Biochemist: Which surface of the target, a transposase, does this nanobody cover?

Structural biologist: A largely helical face, mixing leucines with polar and charged side chains. All the structures and binding outcomes here come from computation, not measurement.

Biochemist: The target sequence is: MRQNQAETRRQQNVAKRSMTKEAKQLAGLIAGLRESLEEIHKERAGTKLSGAEMGLLDERRNNLLLTIAALNDRLSAVQGLINLGRPHIIRVH

The starting binder, numbered sequentially along its chain, is: QVQLVESGGGSVQAGGSLRLSCAASGSIFFIKEMGWYRQAPGKQRELVAAIFSLGGTSYADFVKGRFTISRDNAKNTVYLQMNSLKPEDTAVYYCKARLFTDSGLGKLYDYWGQGTQVTVSS

Predicted structure:
């Protein structure tokens, strides 16, 4: 009984630390993608872009926005799970 | 830490076909974008085609439906199927990837291959 309670508490502490690290990783990914969005804004404001180059930037922007939205949803979910001590595996799209 | 290796280049007659491959290897966490650029002697490097992690694609106007980009996510490999080749398609073709590395989470890096020659004779 006492050893089972100690092992459960240890497992919960390991899970909480793992999810806290995961939340930091998700926040870092989101920040990096937002930086890339700012880069796209600057490039589109520049001159001498071909239609193909603008099309590339538009697809890149849409891809980043969709990924950021998905990561924000997962970050919110991971933060909710931290109080439960349960690990959550990152999936990036 | 990340390497891109192109293959499939070569010489063909006008109207012919080639299939380029680019395999990414190394400490890759997640690839956001892969694509092909080309550079003929004395000209600037230009976009040919790109494919994104969620399936979107972008093609240069000169492609006009002749080239198709695709990928195999399990192999971290992108392909360029080139049909109806013309002498003006002669160039070095470069693979490009934009990705997160295992050690660089939170930072998106650009990597280039060394290039593969495509020569189209009339």

After Glu33→Arg, Arg98→Ser and Gly106→Leu, how well does it bind?

Structural biologist: Probably far less well, with no reliable pose. Binder Glu33 originally forms a salt bridge with target Arg60, so reversing its charge may cause repulsion, though the other edits could contribute. The start remains the working design.

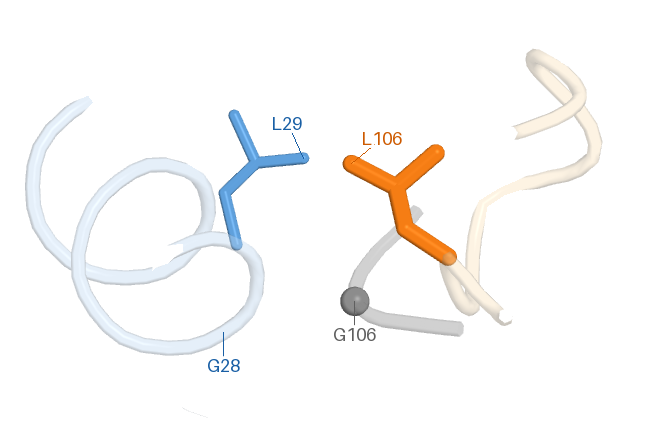
Gly106→Leu overlaid on the earlier pose near target Gly28 and Leu29, with old side chains gray, new ones orange and target residues blue. Each close-up shows one of several predicted models, with close polar atoms joined by dashes; a bond that most other predictions lack is treated as absent in the text.

Biochemist: Is a mutant with Phe29→Asp, Lys32→Arg, Phe52→Gln and Gly56→His worth ordering?

Structural biologist: No, predicted binding drops sharply, and the pose is uncertain. Binder Phe29 normally rests against target Leu29 and Val92, and binder Phe52 against target Leu56, Glu59, Arg60 and Asn63. Polar replacements plausibly sacrifice that packing.

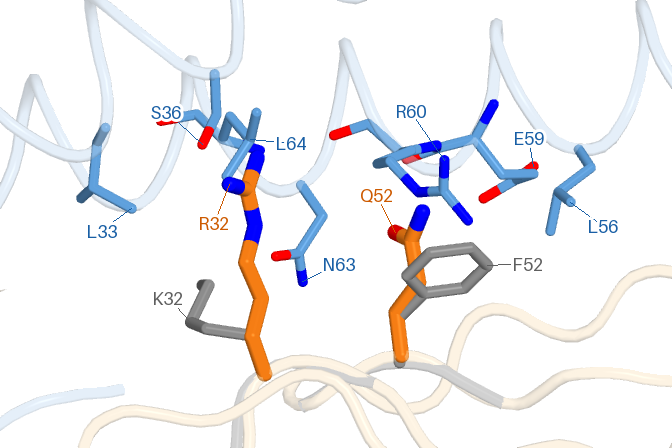
Lys32→Arg and Phe52→Gln overlaid on the earlier pose near target Leu33, Arg60 and Asn63.

Biochemist: Would Phe29→Ile alone change binding?

Structural biologist: Essentially no, by prediction. This CDR1 position loses its hold on target Leu29 and Val92, so those contacts look dispensable here. The working design stays.

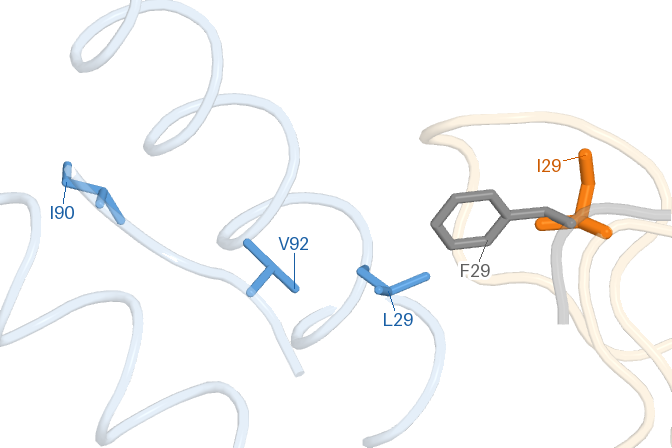
Phe29→Ile beside target Leu29, Ile90 and Val92.

Biochemist: With Thr57→Ile, Arg98→Lys, Phe100→Met and Leu105→Phe, is the mutant predicted to bind less well?

Structural biologist: No, comparable binding is expected, and none of these edits is kept. In CDR3, Lys98 still puts positive charge beside target Arg60. Binder Met100 holds target Leu29 but releases target Leu33, which binder Leu108 picks up, perhaps compensating.

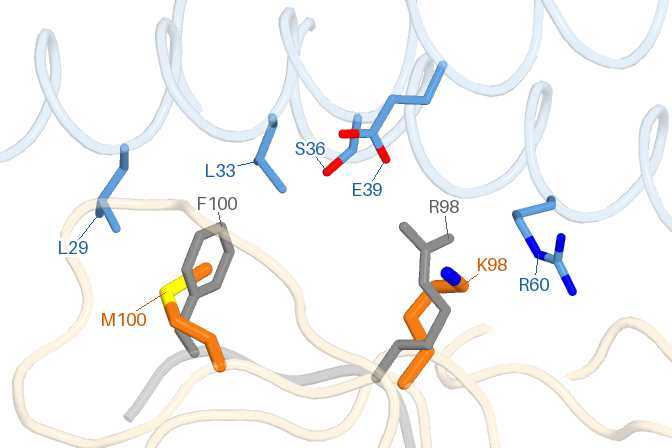
Arg98→Lys and Phe100→Met with target Leu29, Leu33 and Arg60.

Biochemist: How does Phe30→Lys fare?

Structural biologist: It probably binds about as well, and is set aside. The ring's packing against target Val92 and His93 disappears and lysine finds no stable partner, suggesting that the target's tail contributes little.

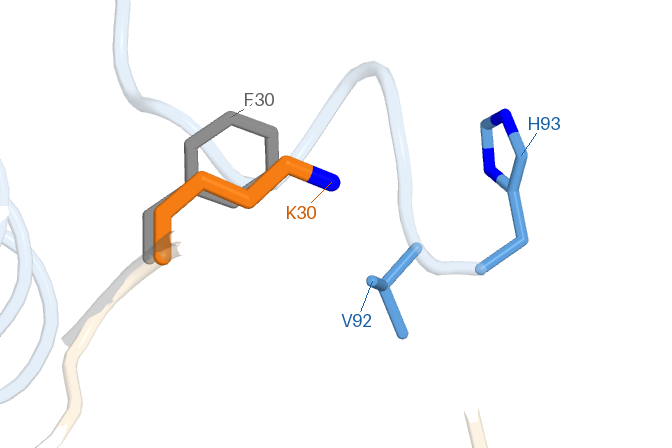
Phe30→Lys near target Val92 and His93.

Biochemist: Should I order Ser58→Phe?

Structural biologist: Yes, predicted binding improves, making this the working design. In CDR2, serine touches target Leu56 and hydrogen-bonds to its backbone. Phenylalanine gives up that bond but spreads across target Gly55, Leu56 and Glu59. Glycine lacks a side chain, which likely lets the ring lie close against the helix. Binder Phe30 also gains contact with target Leu29 and Thr67.

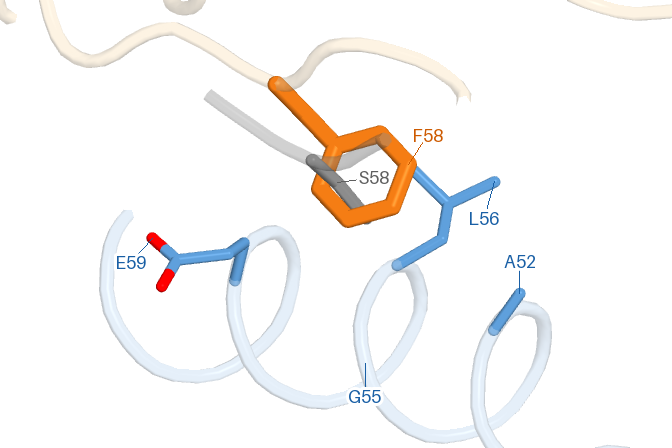
Ser58→Phe with target Gly55, Leu56 and Glu59.

Biochemist: Would Phe29→Ile, Gly104→Asp and Leu108→Phe together make a difference?

Structural biologist: Yes, stronger binding is predicted, and all three join the working design. Binder Leu108 only grazes target Ser36, whereas Phe108 covers target Leu29, Gly32 and Leu33, another nonpolar patch around a glycine. Binder Ile29 retains contact with target Gln25, and binder Asp104 has no lasting partner. The new ring is an appealing explanation, but its effect isn't isolated.

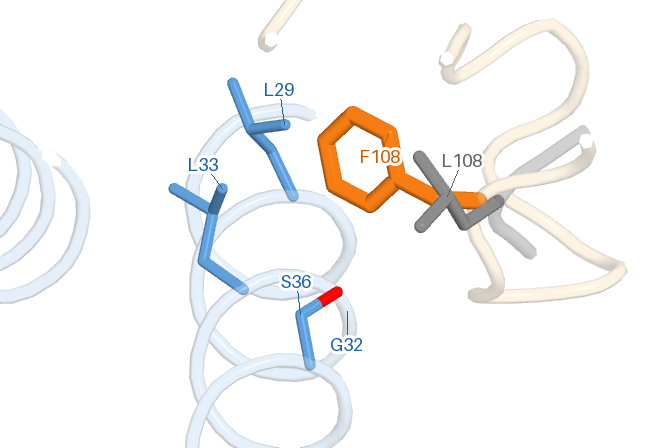
Leu108→Phe with target Leu29, Gly32, Leu33 and Ser36.

Biochemist: Would you expect Ile29→Leu, Leu54→Arg, Ser103→Asp and Gly106→Asn to weaken binding?

Structural biologist: Yes, much weaker binding is predicted, with no dependable pose. Binder Leu54 sits against target Leu66, its backbone bonded to target Asn63. A long, charged arginine may fit poorly there, though any of these edits could matter.

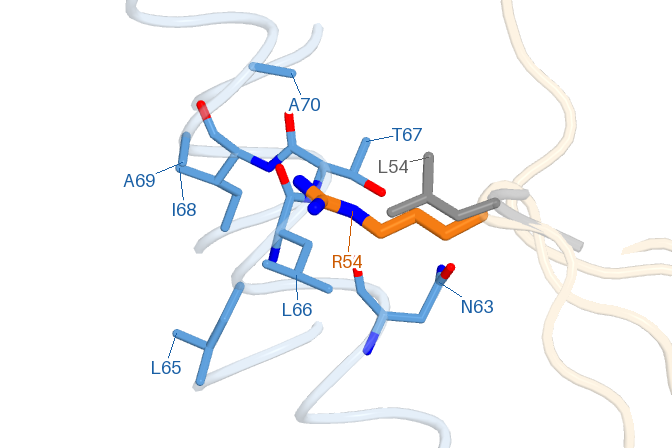
Leu54→Arg overlaid on the earlier pose near target Asn63, Leu66 and Thr67.

Biochemist: How well does it bind after Glu33→Gln, Ser53→Ala, Phe100→Leu and Phe108→Leu?

Structural biologist: Probably far worse, and it can't be placed confidently. The binder gives up the charge that pairs with target Arg60, the hydroxyl that bonds to target Asn63 and Thr67, and two rings around target Leu29. The losses may add up.

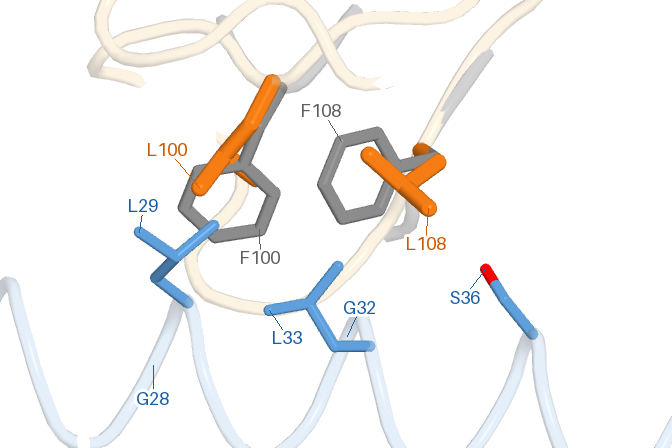
Phe108→Leu and Phe100→Leu overlaid on the earlier pose near target Gly28, Leu29, Gly32 and Leu33.

Biochemist: Is Phe30→Ser with Lys107→Asp and Phe108→Gln one to order?

Structural biologist: No, computed binding falls steeply, leaving no trustworthy pose. Both binder rings touch target Leu29 in the working design, and polar replacements would cover it poorly. Binder Lys107 lies against target Glu35, which could repel an aspartate.

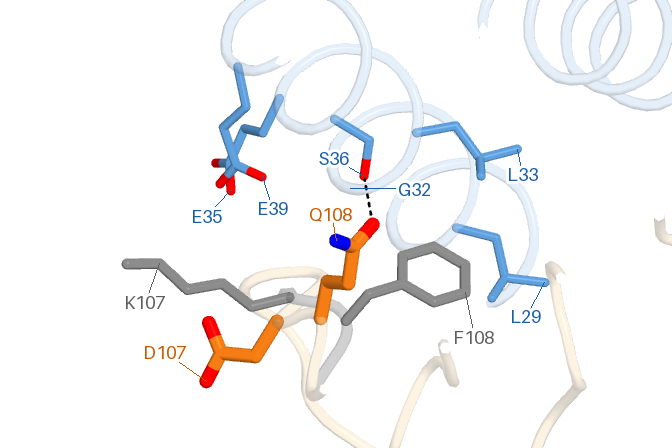
Phe108→Gln and Lys107→Asp with target Leu29, Leu33 and Glu35.

Biochemist: Would Ser53→Tyr, Leu54→Thr, Gly56→Asn and Arg98→Asp alter binding?

Structural biologist: Yes, it is predicted to strengthen, and this mutant becomes the working design. Binder Tyr53 trades serine's hydrogen bonds for packing on target Thr67. Binder Thr54 and Asn56 both hydrogen-bond to target Asn63, whose amide can donate and accept, while the threonine still touches target Leu66. Binder Asp98 makes no steady contact, but replacing arginine may relieve repulsion from target Arg60. The credit can't be divided.

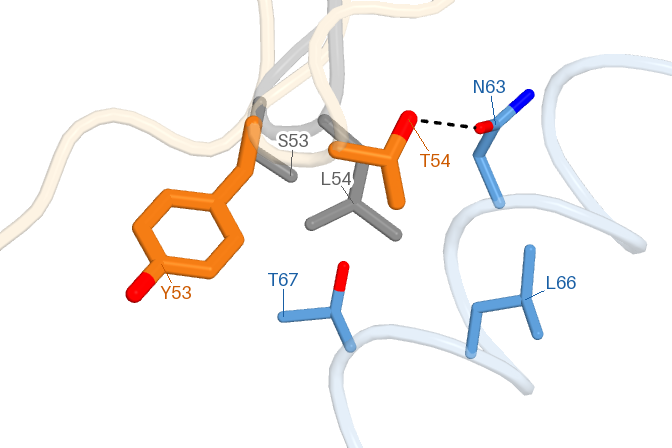
Leu54→Thr and Ser53→Tyr with target Asn63, Leu66 and Thr67.

Biochemist: Would one anticipate a loss from Phe52→Ser, Asn56→Ser and Gly106→Glu?

Structural biologist: Yes, a large one is anticipated, and no convincing pose emerges. Serine is probably too small to replace binder Phe52 across target Glu59, Arg60 and Asn63. Binder Asn56's bond to target Asn63 is also at risk, and the new glutamate may crowd target Gly32.

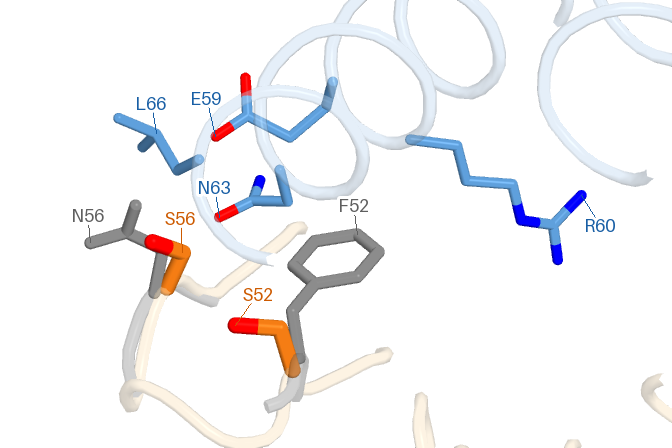
Phe52→Ser and Asn56→Ser overlaid on the earlier pose near target Glu59, Arg60 and Asn63.

Biochemist: How about Lys32→Tyr, Asn56→Gly and Phe58→Ser?

Structural biologist: Binding is predicted to be much weaker. Binder Tyr32 packs against target Leu33 and Leu64, as lysine does. However, binder Gly56 loses the bond to target Asn63, and binder Ser58 merely brushes target Leu56 and Glu59. Both undo edits from improved mutants, so they are the likelier causes.

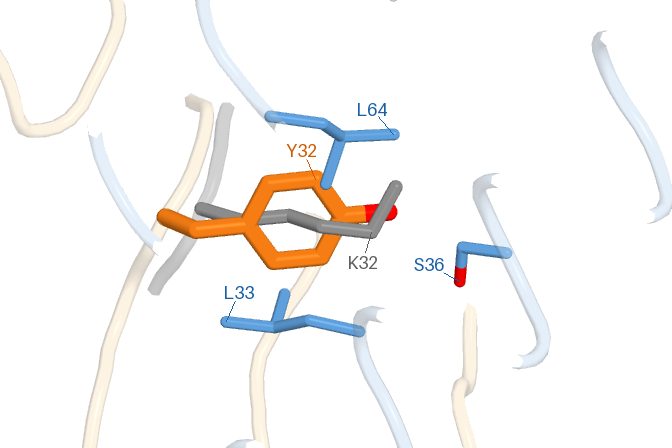
Lys32→Tyr with target Leu33, Ser36 and Leu64.

Biochemist: Would Glu33→Tyr be a good order?

Structural biologist: No, modelled binding drops. Tyrosine still leans on target Arg60 but cannot form the salt bridge, and binder Ile29 loses target Gln25 and Leu29. As a lone edit, it suggests that packing can't replace the negative charge.

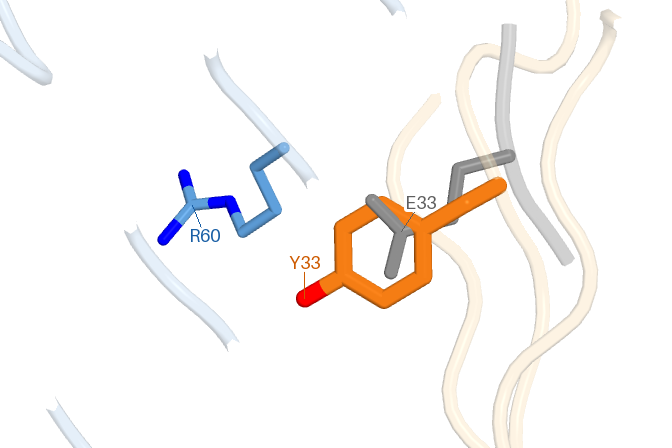
Glu33→Tyr beside target Arg60.

Biochemist: Would Asn56→Tyr, Lys96→Trp and Phe108→Asn shift binding?

Structural biologist: Yes, it is predicted to be far weaker. Binder Tyr56 bonds to target Glu59 instead of Asn63, and binder Trp96 replaces a positive charge near target Arg60 with packing. Binder Asn108 leaves target Gly32 and Leu33 to hydrogen-bond with target Ser36 and Glu39. The new contacts apparently don't repay those lost.

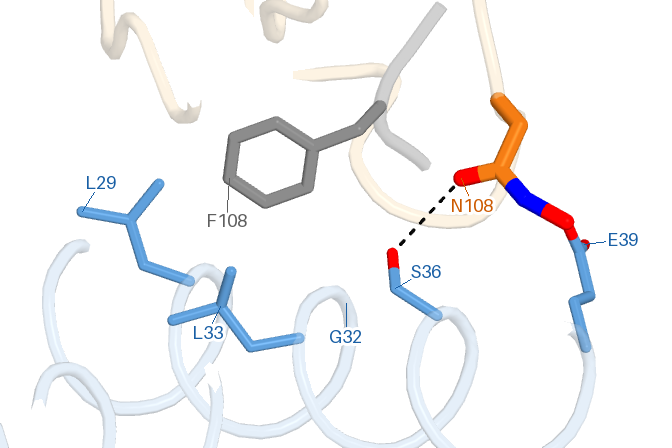
Phe108→Asn with target Gly32, Leu33, Ser36 and Glu39.

Biochemist: Would you expect poorer binding from Phe30→Leu, Tyr53→Pro and Phe108→Pro?

Structural biologist: Yes, far poorer is expected. Binder Leu30 keeps target Leu29 and gains Leu33, but lets go of Thr67 and Leu71. Binder Pro53 loses target Thr67, and binder Pro108 only skims target Gly32 and Ser36. Prolines may also distort the loops, and binder Asn56 loses its bond to target Asn63.

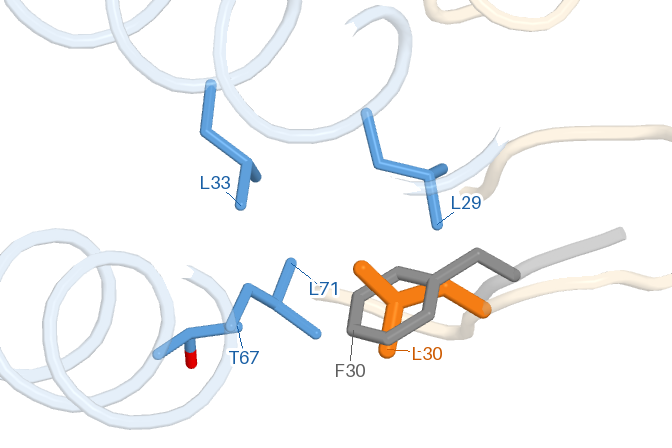
Phe30→Leu with target Leu29, Leu33, Thr67 and Leu71.

Biochemist: Which design comes out best overall?

Structural biologist: The one carrying Phe29→Ile, Ser53→Tyr, Leu54→Thr, Gly56→Asn, Ser58→Phe, Arg98→Asp, Gly104→Asp and Leu108→Phe. It is predicted to bind far better than the start, with a confidently modelled interface.

Its sequence is: QVQLVESGGGSVQAGGSLRLSCAASGSIIFIKEMGWYRQAPGKQRELVAAIFYTGNTFYADFVKGRFTISRDNAKNTVYLQMNSLKPEDTAVYYCKADLFTDSDLGKFYDYWGQGTQVTVSS

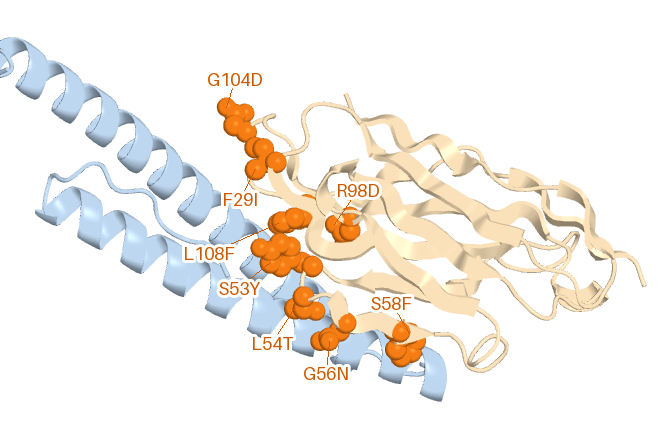
The final complex, target pale blue and binder pale orange, with side chains that differ from the start as orange spheres.

Biochemist: So what does this target want from a binder?

Structural biologist: The predictions favor aromatic cover on its helices and an acidic partner for its Arg60. Single edits give the clearest evidence: phenylalanine at binder position 58, over target Gly55 and Leu56, and glutamate at binder position 33.

Combined edits point more tentatively to binder Phe108 over target Gly32 and Leu33, binder Phe52 across target Glu59 and Arg60, and binder Phe30 and Tyr53 around target Thr67. They also favor compact hydrogen-bonding side chains at binder positions 54 and 56 for target Asn63, and no positive charge at binder position 98.

Contacts with the target's tail seem expendable. The changes to avoid are removing or reversing binder Glu33's charge and replacing those well-seated rings with small, polar or proline residues.